The target is a bacterial response regulatory domain-containing protein.

Target sequence: MNMHTHRKNKPVSILLVEDDDGDAKAVQRAFSAARINNPMIRLTNGARALEYLRQETEAVPPRRYILLVDVNMPLMDGHELVAKLRETPELKRSIVFMLTTSSDRCDIDTAYDNQVAGYILKQTAGRDFLKLMEMLGGFWRLVEVPEIIAKSGHI

Starting minibinder sequence: SKGIYQILILEVVRGMLEFAKAVSFRLAKSTILYNIMLTKETLKKAGTPDANEQYEKVSELEKKLKKAKNKKELIKALEEFIKELE

Folding the sequences together gives this model.
Amino acid sequence: MNMHTHRKNKPVSILLVEDDDGDAKAVQRAFSAARINNPMIRLTNGARALEYLRQETEAVPPRRYILLVDVNMPLMDGHELVAKLRETPELKRSIVFMLTTSSDRCDIDTAYDNQVAGYILKQTAGRDFLKLMEMLGGFWRLVEVPEIIAKSGHI
Amino acid sequence: SKGIYQILILEVVRGMLEFAKAVSFRLAKSTILYNIMLTKETLKKAGTPDANEQYEKVSELEKKLKKAKNKKELIKALEEFIKELE
């Protein structure tokens, strides 16, 4: 079978910021059950996530990623992490979904005011992520237009 | 003829429409508005005449999406935008 395109988007990495081992495993199982093959990197708290994203560790962050951030974490909760990301110029456009166990925090105005894409229930995160990735397909192609033109535009 | 940004914006908004049909109103509206914000920033960075034209059209769509009070209104705004751009 001939693969007919070389501009297949590189996989978007999932950065899971979750301090609770049980909840992290539950999210991982939900993604596995949904047959999501995207790489998942777990960061155990907000401070570790910031260090990683600011390239203050030996590991290099992926070029494209989506953050899944637990709302309730000790020391630096999910909203505090987002505030720090928005203050950092190279990170302020990071796509963030908050993970919650309650639909009470899924208010549209709260998501907009806190500059997050939305609130996803941990128990349905896999299915919601699949639908999100389908929606974002066009967006990733839009972002890559300058790169596509550069590769094809030797003329 | 259609420029590359017009073609891609149609693809982006068609994806938003399908998402809006598939998930709750609250998740759809918040996620779509966030993606609109990122789309506008991408168009602004590109800065070509085509990208600038699409930026203005997406900005008008954004205003309508912010006013939507339910899934039906959200879907209607997206469908009308697609029809006008096709």

All structures and binding outcomes here are predicted, not measured.

What happens when the starting binder receives E11S, G15F and F19M?

Predicted binding is sharply reduced. In the parent, the best design so far, Glu11 forms a salt bridge with target Arg141, Gly15 grazes Met135, and Phe19 rests on Lys131, Leu132 and Met135. The candidate cannot be placed reliably, perhaps because it sacrifices these contacts while crowding Met135.

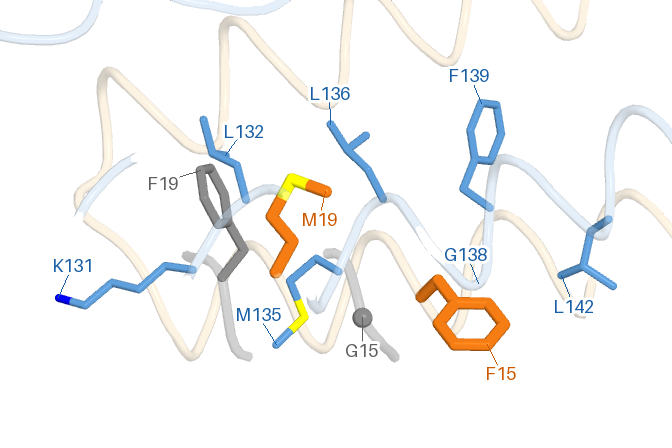
F19M and G15F near target Lys131, Leu132 and Met135, with old side chains gray, new ones orange and target residues blue. These views use one predicted model apiece and draw its polar contacts as dashes; the text follows the consensus of the predictions, so the two can differ.

How do Y34H and T42I fare?

They are predicted to improve binding, and this candidate becomes the parent. Binder His34 keeps target Val116 and Ala117 but gives up tyrosine's other contacts, including hydrogen bonds to Arg86 and the Ser94 backbone. Binder Ile42 trades a hydrogen bond to target Arg93 for contact with Phe139, alongside Leu142 and Val143. Covering that hydrophobic patch may outweigh the lost bonds.

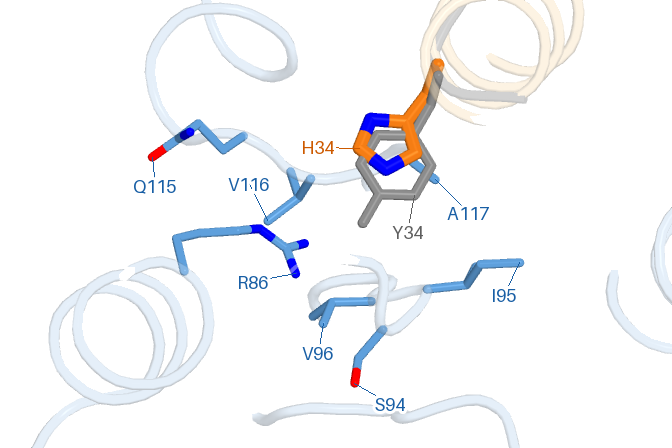
Y34H beside target Arg86, Ser94, Val116 and Ala117.

What about L8Y, E11R and M16E in the first helix?

The candidate comes out far behind in the prediction, with no dependable binding arrangement. The parent's Leu8 lies against target Arg141 and Leu142, its Glu11 pairs with Arg141, and its Met16 touches Met135. Facing arginine with arginine, and methionine with a charge, could both be costly.

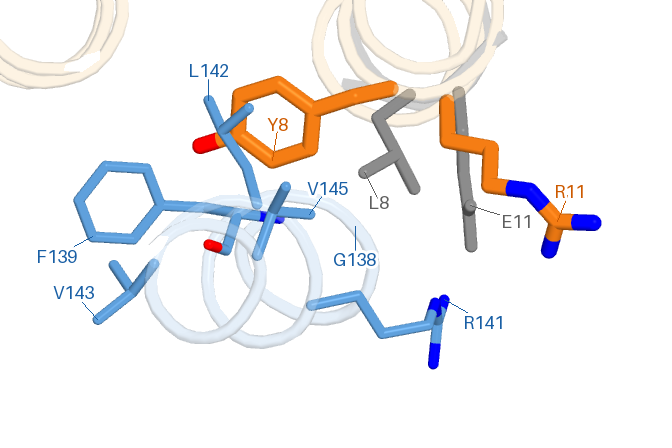
L8Y and E11R overlaid on the parent's pose, near target Arg141 and Leu142.

Do G15N, M16F and H34Y make a difference?

They are predicted to impair binding severely. Binder Asn15 and Phe16 both touch target Met135, and Tyr34 recovers its hydrogen bonds to target Arg86 and Ser94, while binder Val12 loses target Phe139. These contacts do not readily explain so large a drop.

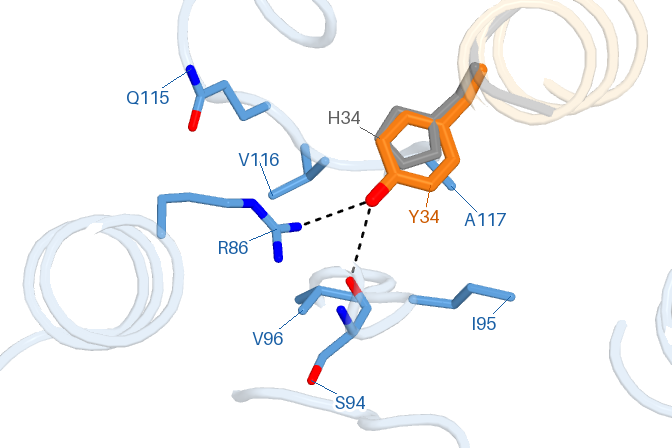
H34Y near target Arg86, Ser94 and Ile95.

What follows from T31A and E41D in the second helix?

Predicted binding is improved, and both substitutions are carried forward. Binder Ala31 retains contact with target Phe97 and a backbone-to-backbone hydrogen bond with Ala117, though threonine's additional bond and its Met135 contact disappear. Where Glu41 only brushes target Arg93, Asp41 forms a salt bridge, a plausible source of the gain.

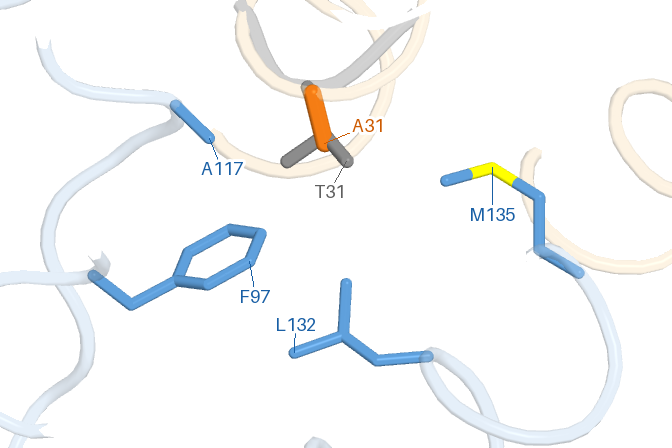
T31A among target Phe97, Ala117 and Met135.

How does a candidate with Y5E, L8K and S30Q compare?

It falls far behind in the prediction, and its placement is uncertain. The parent's Tyr5 covers target Leu142 and Val145, Leu8 lies alongside, and Ser30 hydrogen-bonds to the target's Ala117 backbone. Lysine may repel target Arg141, and glutamine may be too long to replace serine.

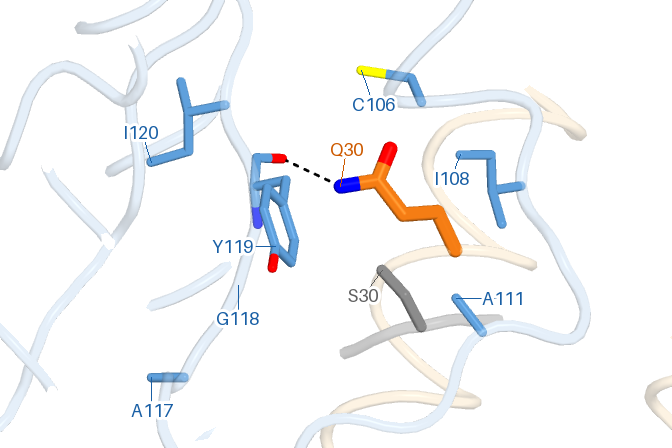
S30Q near target Ile108, Ala111 and Ala117.

What is the effect of N35V with T39Y?

The pair is predicted to be very harmful. Binder Val35 reaches target Leu136, which asparagine only skims, and Tyr39 keeps target Leu142 while adding packing and a backbone hydrogen bond at Phe139. However, binder Ile42 loses Phe139, so the tyrosine may displace a useful neighbor.

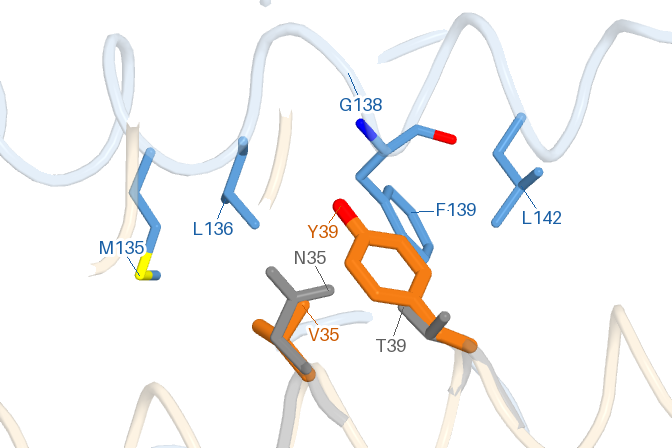
T39Y and N35V beside target Leu136, Phe139 and Leu142.

Where do the aromatic substitutions M16Y, A22Y and H34F lead?

Predicted binding is reduced. The tyrosines keep their predecessors' partners, target Met135 and Lys131, while binder Phe34 adds target Ile95 and Val116 to histidine's Ala117 contact. The contacts offer no clear cause.

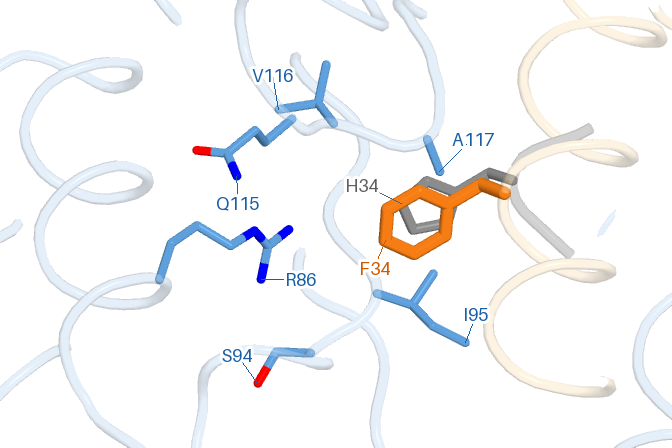
H34F near target Ile95, Val116 and Ala117.

And L8I, S30T and A31W?

These are predicted to impair binding greatly, leaving no trustworthy complex. The parent's Ser30 and Ala31 both hydrogen-bond to the target's Ala117 backbone, an approach probably too close for tryptophan. Reshaping binder Leu8 beside target Leu142 may also contribute.

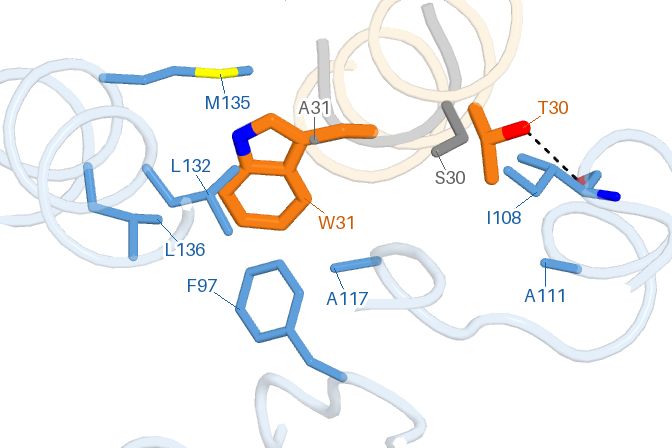
A31W and S30T near target Phe97 and Ala117.

What comes of F25W, R26G and H34Y?

This candidate comes out behind in the prediction. Binder Trp25 gains a fuller contact with target Ile108, but Gly26 largely forfeits arginine's packing against Cys106 and Ile108. Binder Tyr34 again restores its hydrogen bonds, apparently without enough benefit to compensate.

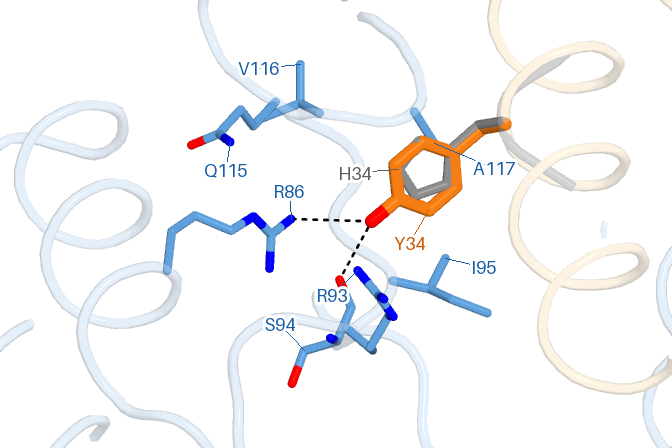
H34Y alongside target Arg86, Ser94 and Val116.

How does the binder respond to I42F and K45Y?

The substitutions are predicted to be harmful. Binder Tyr45 removes a positive charge near target Arg93 but finds no lasting partner, and Phe42 exchanges target Phe139 for Pro146. Binder Leu8 and Lys29 also lose target Arg141 and Ile108, respectively, suggesting a less snug fit.

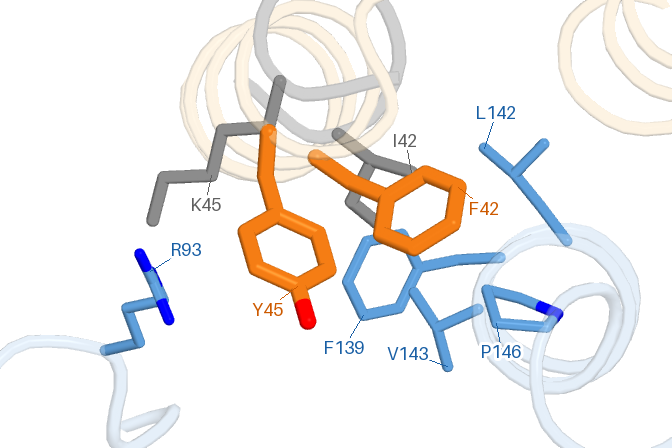
I42F and K45Y near target Arg93, Phe139 and Pro146.

What if L8D and S30D introduce aspartates?

Predicted binding is greatly reduced, and no convincing placement emerges. Aspartate replaces a leucine that covers target Leu142 and a serine that bonds to target Ala117. At binder position 30, it may put a poorly satisfied charge against the target's backbone.

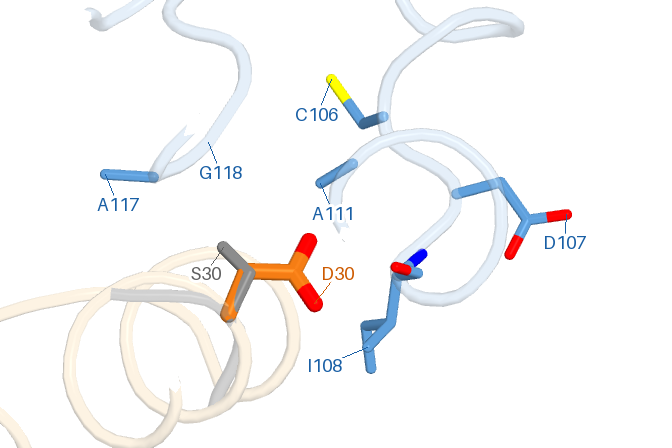
S30D overlaid on the parent's pose, near target Ala111 and Ala117.

Do D41E and I42E change the picture?

Predicted binding is essentially unchanged, so the parent stays. Binder Glu41 maintains the salt bridge to target Arg93, and Glu42 touches target Phe139, Leu142 and Val143 just as isoleucine does. Glutamate's carbon stem may supply enough packing here.

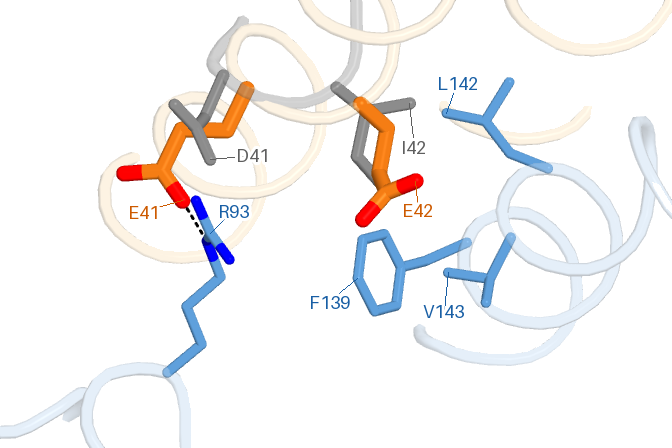
I42E and D41E beside target Arg93, Phe139, Leu142 and Val143.

What do F19I, F25I and L27K do together?

They are predicted to be highly harmful, and the candidate has no reliable position on the target. The parent's Phe19 covers target Lys131, Leu132 and Met135, and its Leu27 meets Phe97, Ile120 and Asp128, whereas its Phe25 hardly reaches Ile108. Shrinking one hydrophobic anchor and charging another probably explains the loss.

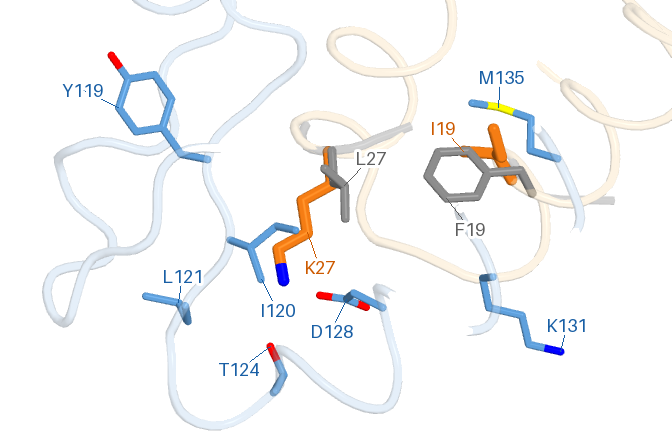
F19I and L27K overlaid on the parent's pose, near target Ile120, Asp128 and Met135.

How do K29E, S30L and L38M turn out?

They come out far behind in the prediction. Binder Leu30 touches target Ala111, Tyr112, Ala117 and Gly118 but lacks serine's hydrogen bond. Binder Glu29 loses target Ile108, and Met38 keeps Ile95 and Phe139 but loses Arg93. Binder Leu27 and Ala31 both leave target Phe97, suggesting that bulk at position 30 pries the helix away.

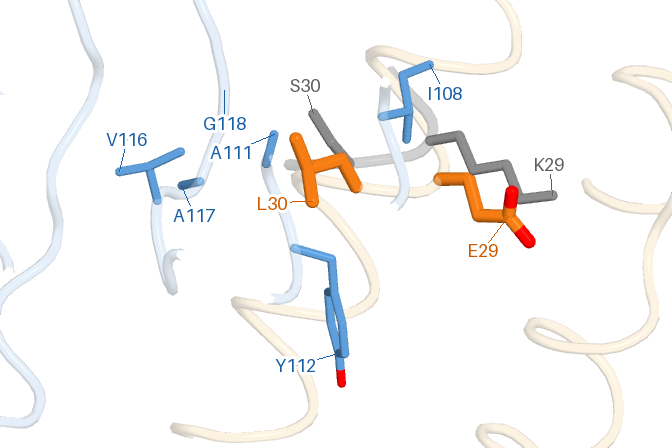
S30L and K29E near target Ile108, Tyr112 and Ala117.

What results from I4L, Y5W and E11W?

Predicted binding is much reduced, with no credible complex to inspect. The parent's Ile4 and Tyr5 share target Val145, and its Glu11 pairs with Arg141. Tryptophan cannot make that salt bridge, and the larger rings may fit poorly.

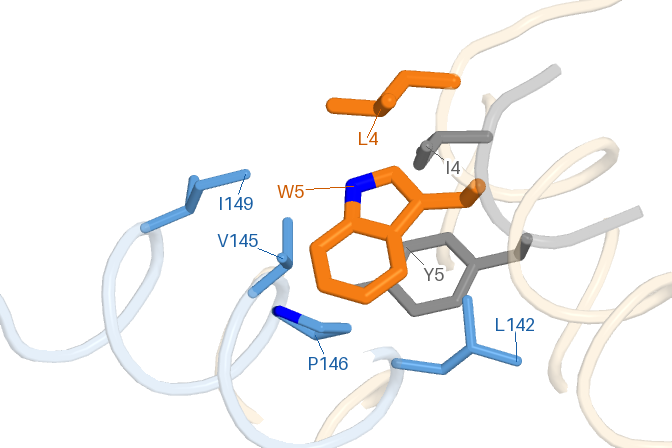
Y5W and I4L near target Leu142, Val145 and Pro146.

What about combining L8E, R26P and N35I?

The candidate comes out ahead in the prediction and becomes the parent. Binder Glu8 forms a salt bridge with target Arg141 while touching Leu142 and Val145. Binder Ile35 replaces a loosely engaged asparagine and nestles against target Ile95, Leu136 and Phe139, while binder Ile9 and Val12 gain Leu142. Charge pairing and hydrophobic packing together appear to outweigh Pro26's fainter contact with target Cys106 and Ile108.

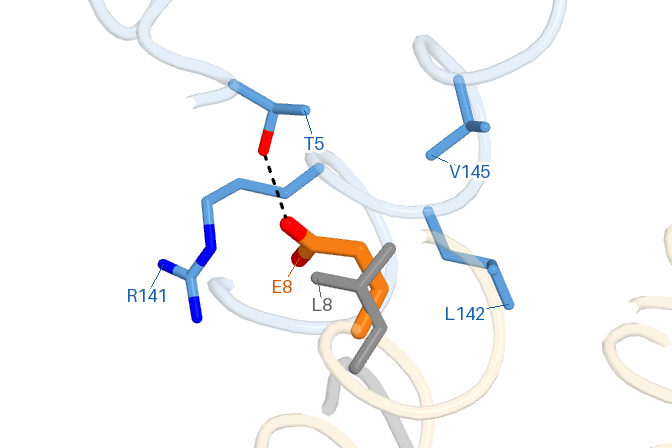
L8E beside target Arg141, Leu142 and Val145.

What difference do K29R and D41E make?

They are predicted to be harmless but bring no clear gain, and neither is kept. Binder Arg29 loses lysine's contact with target Ile108, Glu41 preserves the salt bridge to Arg93, and binder Met37 picks up target Asn114.

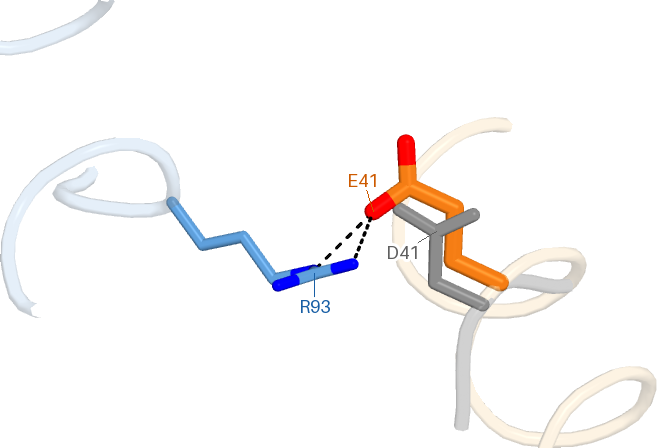
D41E beside target Arg93.

Which design is best overall?

It carries L8E, R26P, T31A, Y34H, N35I, E41D and T42I, and comes out far ahead of the start in the prediction, with a confidently modelled interface.

Final sequence: SKGIYQIEILEVVRGMLEFAKAVSFPLAKSAILHIIMLTKDILKKAGTPDANEQYEKVSELEKKLKKAKNKKELIKALEEFIKELE

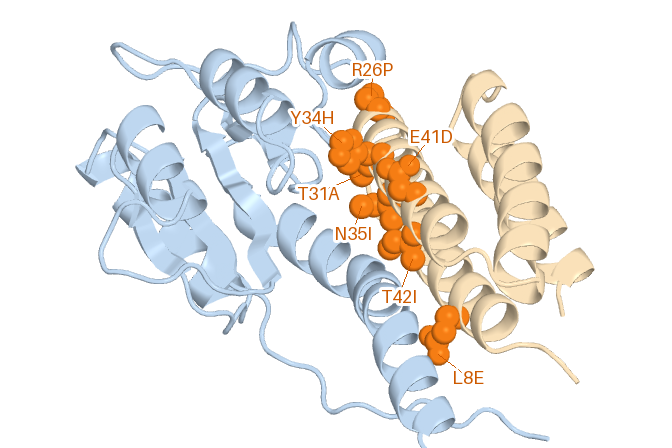
The final complex, with the target pale blue, the binder pale orange and side chains that differ from the start as orange spheres.

What does this target want from a binder?

The predictions favor hydrophobic coverage from two helices. In the first, binder Ile4, Tyr5, Ile9 and Val12 line the target around Leu142 and Val145, while Met16 and Phe19 cover target Met135. In the second, Leu27 meets target Phe97, and Ile35, Leu38 and Ile42 surround target Phe139, although glutamate seems tolerated at 42. Acidic side chains at binder positions 8 and 41 pair with target Arg141 and Arg93. Small residues at 30 and 31 allow hydrogen bonds to the target's Ala117 backbone, with histidine nearby at 34.

The predictions disfavor candidates that replace binder Ser30, Met16 or Phe19, charge position 27, or put large aromatic rings at 31, 34, 39 or 42. Those replacing Glu11 also trail, although it is not among the final design's contacts. Because every substitution is tested alongside others, these preferences for individual positions remain inferences.